Scientist: The target is an ATP-grasp domain-containing protein from Nitrosopumilus sp., and the site spans several strands, neighbouring loops and part of a helix. The binder is a nanobody, with both chains numbered sequentially rather than by an antibody scheme.

Target sequence: MITGSEEVILGIKRDPSFGPVLMFGLGGIYVEIFKDISFGVAPLSYKEARKMIEKTSAYRILKGSRGRAPRDIDKIVDSLIRLGQLAIDYPQIQELDINPLFVLDEGQGSIIGDARMLLKN

Starting binder: QVQLVESGGGLVQAGGSLRLSCAASGISLGMSFVAWYRQDPGKQRALVARILTGSLIAYDDSVKGRFTISRDNAKNTVHLQMNSLKPEDTAVYYCNALDFLTGDEYWGQGTQVTVSS

Backbone model:
Amino acid sequence: MITGSEEVILGIKRDPSFGPVLMFGLGGIYVEIFKDISFGVAPLSYKEARKMIEKTSAYRILKGSRGRAPRDIDKIVDSLIRLGQLAIDYPQIQELDINPLFVLDEGQGSIIGDARMLLKN
Amino acid sequence: QVQLVESGGGLVQAGGSLRLSCAASGISLGMSFVAWYRQDPGKQRALVARILTGSLIAYDDSVKGRFTISRDNAKNTVHLQMNSLKPEDTAVYYCNALDFLTGDEYWGQGTQVTVSS
Repeated sequence: MITGSEEVILGIKRDPSFGPVLMFGLGGIYVEIFKDISFGVAPLSYKEARKMIEKTSAYRILKGSRGRAPRDIDKIVDSLIRLGQLAIDYPQIQELDINPLFVLDEGQGSIIGDARMLLKN
Repeated sequence: QVQLVESGGGLVQAGGSLRLSCAASGISLGMSFVAWYRQDPGKQRALVARILTGSLIAYDDSVKGRFTISRDNAKNTVHLQMNSLKPEDTAVYYCNALDFLTGDEYWGQGTQVTVSS
């Protein structure tokens, strides 16, 4: 557990109908309980990746409230864009997720808690 | 246990409408690719419509403009509104869910749609 962070999940799954699809949401059981997730199709622009985050209730937590400083949303945006590009550059990647990603304060980046990848045979 | 239960099938006259529903338990459809497939006797299941989000929807060309797939996350259901039905739409319709996180795939038991001339 990383003190002073928020946990999020980033995912990629290749879909026959939509191509490489990214997912963003709050980590842990929150994503399953509240169904508060967003999706985007690679490649992502900065604006598209930011919109994925802003659509979720995670955004209110991440941007800070009640005097708490914001978390590093720009790092999440960058991570989404780079994961999308990874899926484009490596068609053999069927699935990849980072769960949790520990998001630190603005400007301080993130820490990967766990990552899983499935390659197509 | 994961369970998908289709409902809303039946007999309808050509030009009529039906609304199919797929109710899920044990998984969140909001975190799944959800699809409707249909199967004629002796043939493989064919994709009719697939949804991930309100803006990520795909249809088979033969149903575009007549069928609409939608999701109700609060009720954990997916629907297929079928309008302007034709005899060639007669088939068993199956709900399919592919969980985004686990990669697990689930199928319902199917519901019969019969369109008479």

Colleague: All structures and binding outcomes here are computed predictions, not measurements. At the start, binder Phe33, Leu52 and Phe100 cover a hydrophobic patch formed by target Phe18, Val21, Met23 and Phe39. Beside it, binder Arg50 forms a salt bridge with target Asp15. Each trial edits the best design so far, the incumbent.

Scientist: Is the M31I variant, in CDR1, a stronger or weaker binder than the start?

Colleague: Stronger, by prediction, so it becomes the incumbent. Methionine lies against target Val31, Glu32 and Ile37. Isoleucine keeps Ile37 and trades the helix residues for Lys35 and Phe39. A shorter, stiffer hydrophobic side chain may sit more easily against that loop.

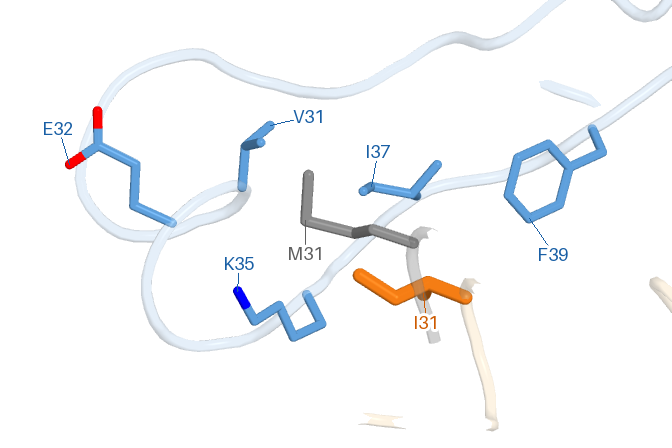
M31I, with the old side chain gray, the new one orange, and target Val31, Glu32, Lys35, Ile37 and Phe39 blue. The close-ups each come from a single predicted structure, whose polar contacts are dashed; the discussion ignores those that don't recur across predictions.

Scientist: Is R50P in CDR2 with L101F in CDR3 worth it?

Colleague: Probably not; binding is predicted to fall sharply. In the incumbent, binder Arg50 engages target Asp15 and Phe18, while binder Leu101 meets target Val31 and Ile37. The variant has no reliable placement. Proline cannot form the salt bridge and may distort the backbone, but neither edit is isolated.

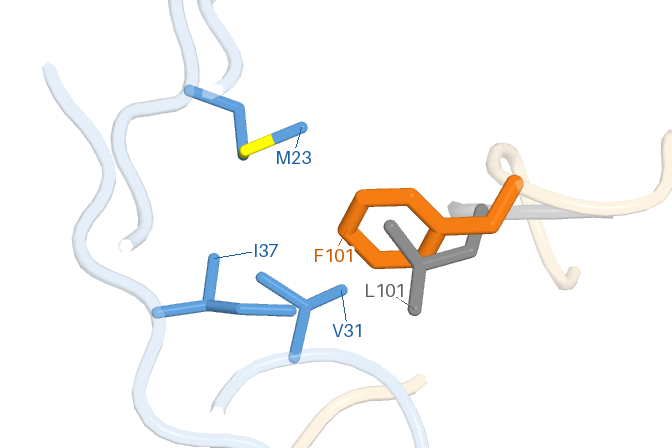
L101F overlaid on the earlier pose, near target Met23, Val31 and Ile37.

Scientist: Could you say whether D99H with G103S, both in CDR3, is favourable?

Colleague: Yes, it is predicted to be favourable, and both edits carry forward. Binder Asp99 has no steady contact, whereas histidine grazes target Lys13. Binder Gly103 only brushes that lysine, whereas serine hydrogen-bonds to it and to target Glu95. A hydroxyl can both donate and accept, which plausibly suits this oppositely charged pair, though either edit could supply the gain.

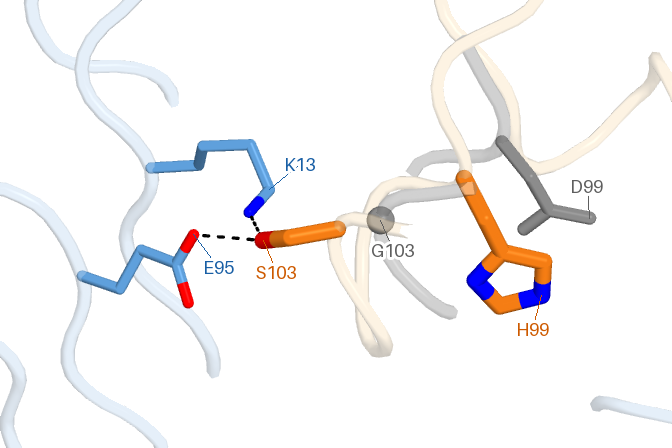
G103S and D99H with target Lys13 and Glu95.

Scientist: Comment on whether L56Y, F100T and S103D together favour binding.

Colleague: They strongly disfavour it in the model, leaving no trustworthy pose. Binder Leu56, in CDR2, touches target Phe18 and Val41 beforehand, and binder Phe100 nestles among target Gly11, Ile12, Lys13, Val21, Met23 and Phe39. Threonine is probably too small for that space, and aspartate at 103 could repel target Glu95. The separate effects are unknown.

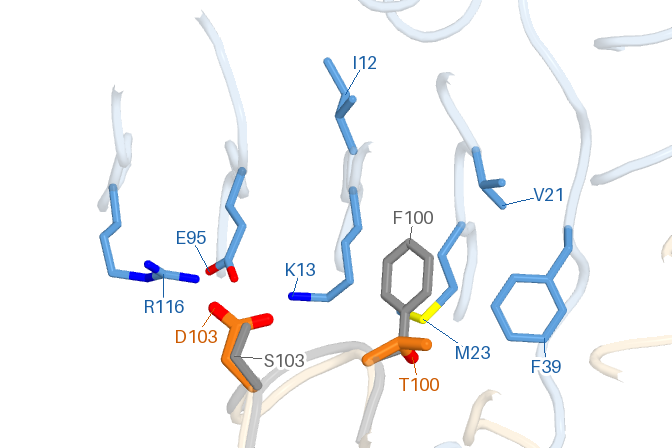
F100T and S103D overlaid on the earlier pose, near target Lys13, Val21, Met23, Phe39 and Glu95.

Scientist: Does F33V in CDR1 with F100I compromise recognition?

Colleague: Yes, predicted recognition suffers badly, and the binder sits differently. Binder Phe33 contacts target Lys13, Asp15, Phe18 and Val21, but valine meets target Phe34 instead. Isoleucine at 100 retains only target Lys13 and Phe39 and loses the backbone hydrogen bond to that lysine. Hydrophobicity alone seems unable to replace this pair of rings.

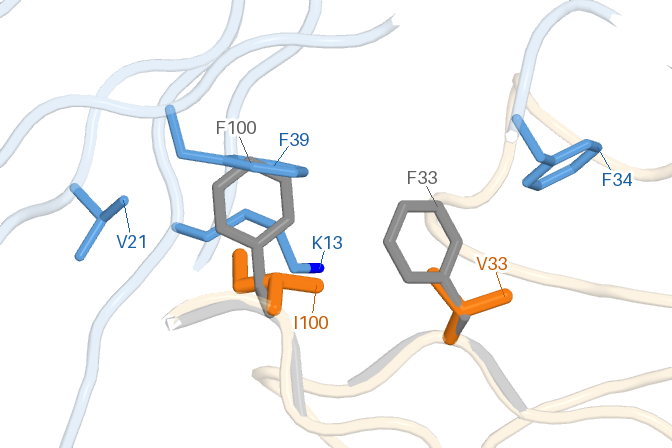
F100I and F33V, with the old binder overlaid on the new pose, near target Lys13, Val21, Phe34 and Phe39.

Scientist: Is A58V, in CDR2, stronger or weaker than the incumbent?

Colleague: Much weaker, the model predicts, with no dependable binding position. Alanine's methyl rests against target Phe18. Valine adds two more methyls close to the backbone, so there is probably too little room beside that ring.

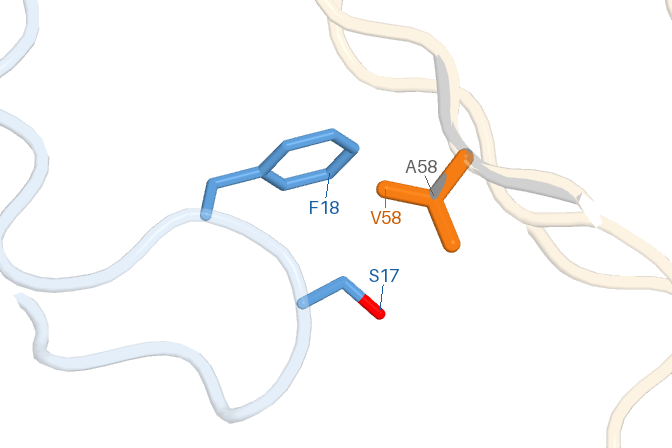
A58V overlaid on the earlier pose, beside target Ser17 and Phe18.

Scientist: How about I31M, F33L and D104E? Worth it?

Colleague: Probably not; a large loss is predicted. Methionine 31 recovers its original contacts but undoes an earlier gain. Leucine 33 touches only target Phe18, giving up Lys13, Asp15 and Val21. Binder position 104, in CDR3, has no steady contact either way, so the CDR1 edits are the likelier causes.

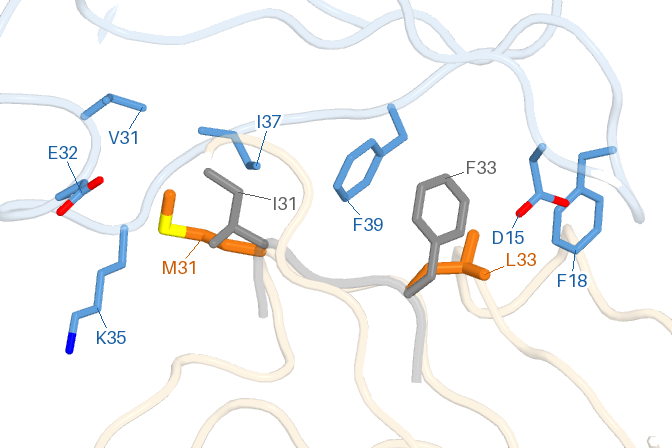
I31M and F33L with target Asp15, Phe18, Val31, Glu32 and Ile37.

Scientist: Is F33W alone a favourable change?

Colleague: No, it is predicted to be highly unfavourable. Tryptophan keeps target Lys13, Asp15 and Val21 but loses Phe18. Binder Arg50 also leaves Phe18, and binder Leu52 moves onto it from target Phe39. The larger ring appears to disturb its neighbours, so being aromatic is not enough.

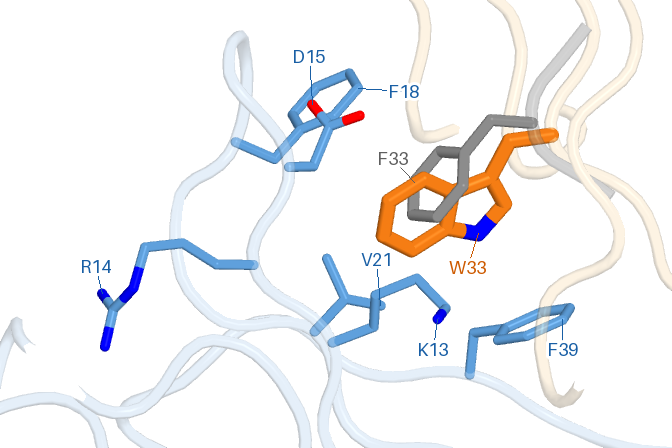
F33W among target Lys13, Asp15, Phe18, Val21 and Phe39.

Scientist: Do G30R, L56I and L98R, one in each CDR, favour or disfavour binding?

Colleague: They favour it in the prediction, and all three join the incumbent. Binder Gly30 only skims target Ile37 and Phe39, while arginine lies along target Lys35 and hydrogen-bonds to its backbone. Isoleucine 56 keeps target Phe18 and Val41 and adds Phe39. Binder Leu98 has no steady partner, but arginine forms a salt bridge with target Asp15 and a hydrogen bond to the Arg14 backbone. Elsewhere, binder Arg50 and His99 gain hydrogen bonds to target Ser17 and Glu32, respectively. Polar links around the hydrophobic patch may explain the gain, though no single edit can be credited.

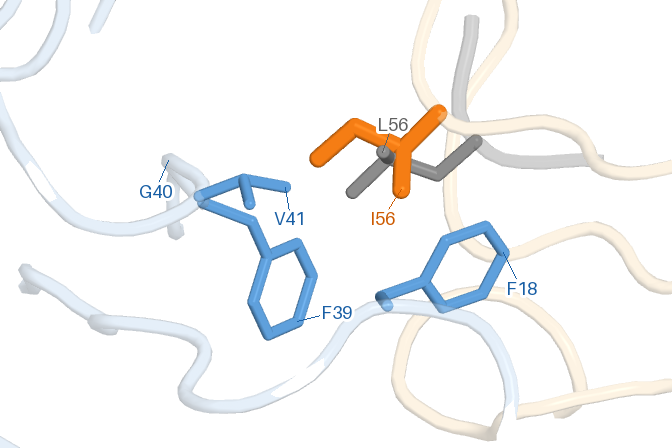
L56I with target Phe18, Phe39, Gly40 and Val41.

Scientist: Do R30G, F33L and I56P compromise recognition?

Colleague: Yes, severely in the model, which cannot place the variant with confidence. Glycine removes the side chain that reaches target Lys35, and leucine replaces the ring against target Phe18 and Val21. Proline may bend CDR2 where it meets target Phe39 and Val41. Any of these could contribute.

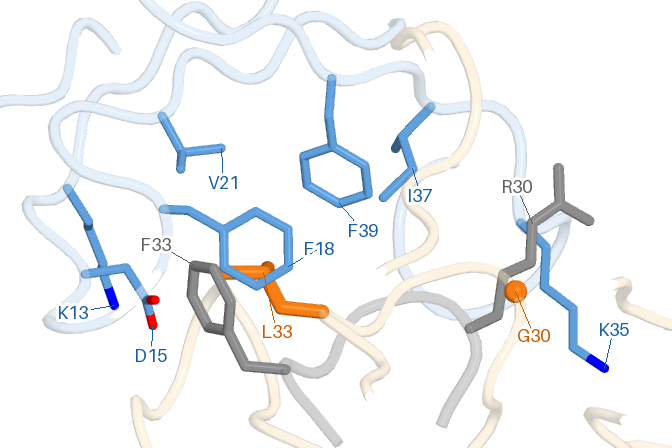
F33L and R30G overlaid on the earlier pose, near target Asp15, Phe18, Val21 and Lys35.

Scientist: Is the variant with I31F, L52I and R98Y stronger or weaker?

Colleague: Far weaker, by prediction. Phenylalanine 31 adds target Lys35 to Glu32 and Ile37, and isoleucine 52, in CDR2, adds target Phe18 and Val21 to Phe39. Tyrosine 98 touches target Lys13 and hydrogen-bonds to Glu95, but the links to Arg14 and Asp15 disappear. Binder Phe33 also loses target Asp15 and Phe18. The new contacts apparently fail to repay those losses.

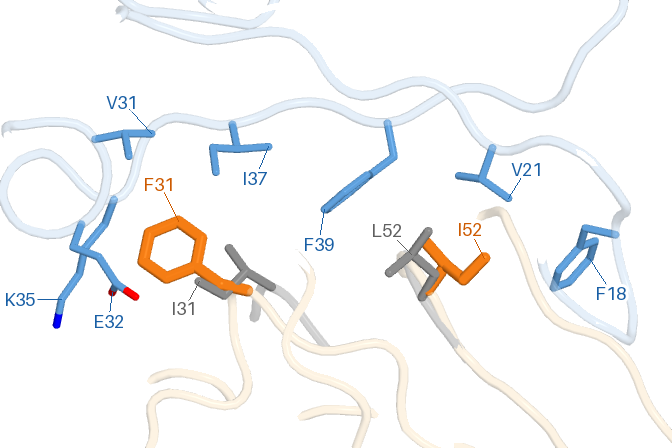
I31F and L52I with target Phe18, Val21, Glu32, Lys35, Ile37 and Phe39.

Scientist: Is L52W worth making?

Colleague: Probably not; predicted binding drops steeply, and no clear pose emerges. Leucine sits against target Phe39, and the much bulkier indole probably cannot fit between the two proteins there.

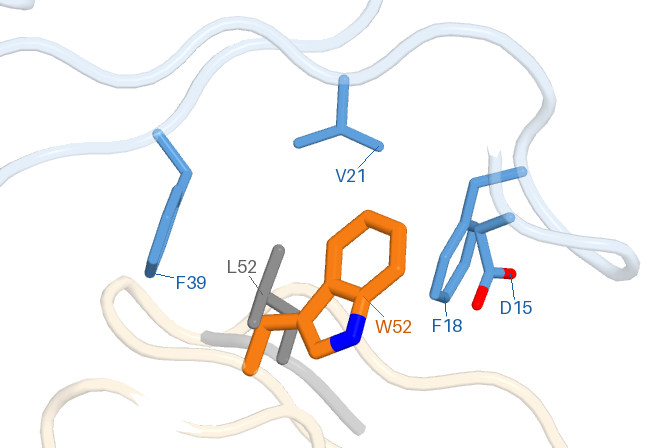
L52W overlaid on the earlier pose, near target Asp15, Phe18, Val21 and Phe39.

Scientist: Would R50D be favourable?

Colleague: No, it is very unfavourable in the model. Arginine provides a salt bridge to target Asp15, a hydrogen bond to Ser17 and contact with Phe18. With aspartate, the binder shifts to another pose, where that residue meets target Ile33. Repulsion from target Asp15, replacing attraction, is a likely reason.

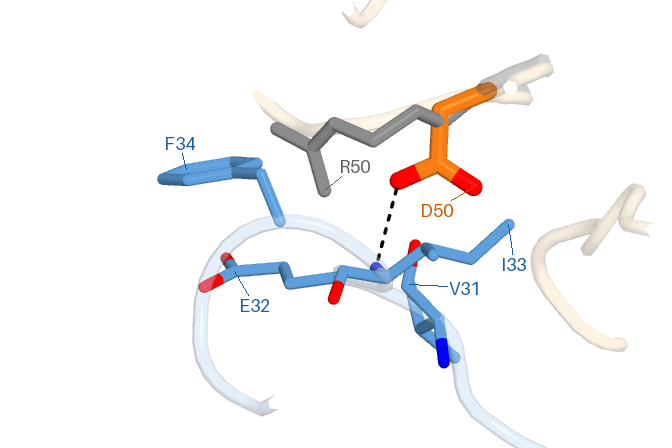
R50D, with the old binder overlaid on the new pose, near target Val31, Glu32, Ile33 and Phe34.

Scientist: Comment on whether F33I, R50H and F100Y favour binding.

Colleague: They are predicted to disfavour it heavily. Isoleucine 33 retains only target Asp15. Histidine 50 keeps target Ser17 and Phe18 but loses the salt bridge. Tyrosine 100 preserves the ring's contacts and adds hydrogen bonds to the target backbone at Lys13 and Val21. The losses at 33 and 50 look the likelier causes, but tyrosine's own effect is unresolved.

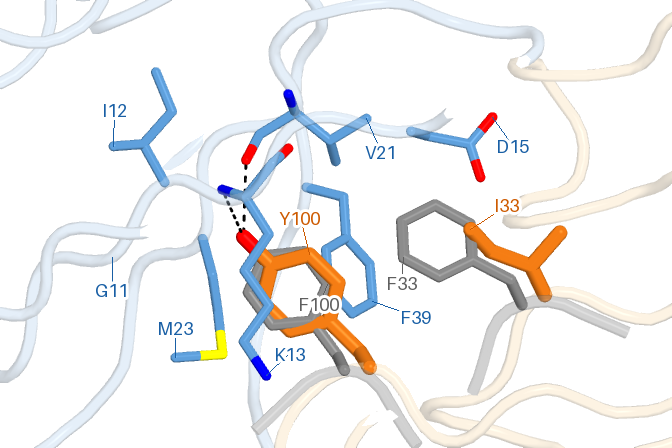
F100Y and F33I with target Lys13, Asp15, Val21, Met23 and Phe39.

Scientist: Does I56F compromise recognition?

Colleague: Yes, modelled recognition is greatly compromised. Phenylalanine keeps isoleucine's contacts with target Phe18, Phe39 and Val41 and even adds Gly40, so the contacts do not explain the drop.

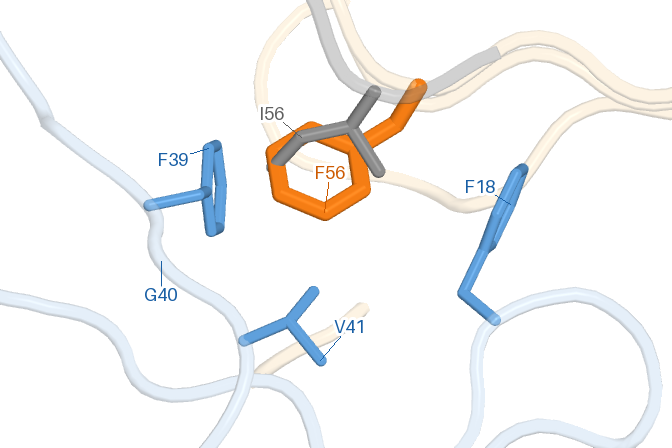
I56F beside target Phe18, Phe39, Gly40 and Val41.

Scientist: Is S103E stronger or weaker than the incumbent?

Colleague: Weaker, by prediction. Serine hydrogen-bonds to both target Lys13 and Glu95. Glutamate makes a salt bridge with the lysine but brings its negative charge close to Glu95, a cost that may outweigh the attraction.

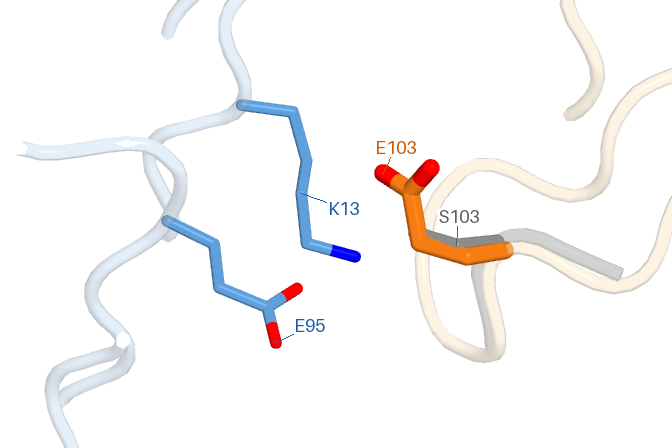
S103E with target Lys13 and Glu95.

Scientist: What about L52G with L101F? Worth it?

Colleague: Probably not; binding is expected to fall a long way, and the pose becomes uncertain. Glycine removes the side chain covering target Phe39. Binder Leu101 lies against target Met23 and Val31, where a ring might be crowded. L101F is never tried alone, so its share is unknown.

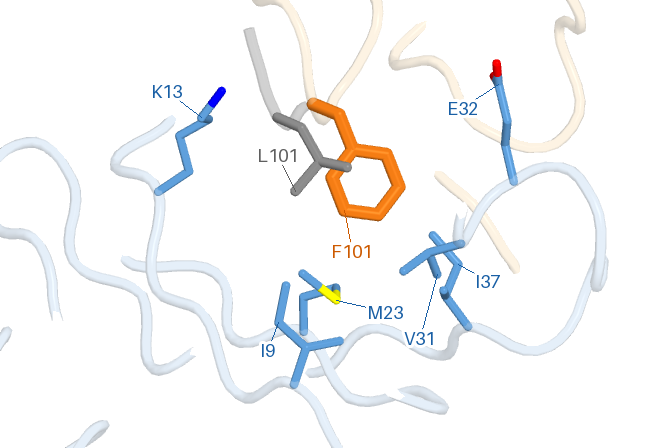
L101F overlaid on the earlier pose, near target Lys13, Met23 and Val31.

Scientist: Which design is best overall?

Colleague: The one carrying G30R, M31I, L56I, L98R, D99H and G103S. It is predicted to bind far better than the start, with a confidently modelled interface.

Final binder: QVQLVESGGGLVQAGGSLRLSCAASGISLRISFVAWYRQDPGKQRALVARILTGSIIAYDDSVKGRFTISRDNAKNTVHLQMNSLKPEDTAVYYCNARHFLTSDEYWGQGTQVTVSS

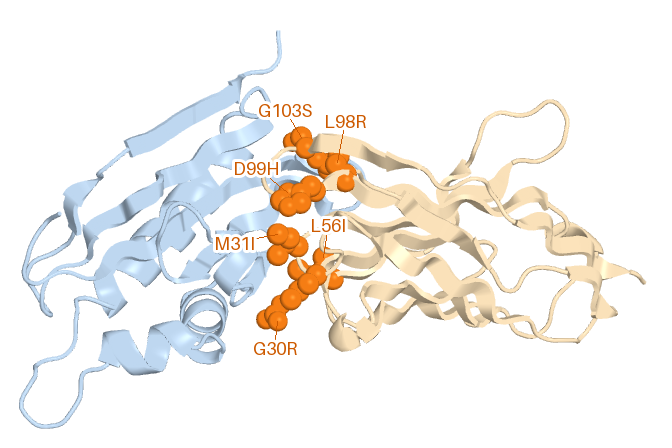
The final complex, with the target pale blue, the binder pale orange and side chains that differ from the start as orange spheres.

Scientist: So what does this target want from a binder?

Colleague: The predictions favour a closely fitted hydrophobic centre. Binder Phe33 and Phe100 supply the rings, with aliphatic Ile31, Leu52, Ile56 and Leu101 around them and a small Ala58 against target Phe18. At the rim, they favour binder Arg50 and Arg98 facing target Asp15, binder Arg30 reaching the backbone of target Lys35, binder His99 meeting target Glu32, and a neutral Ser103 bridging target Lys13 and Glu95. Several of those preferences rest on combined edits. The single edits argue most clearly against extra bulk at binder positions 33, 52, 56 and 58, and against acidic side chains at 50 or 103, where the target already presents a negative charge.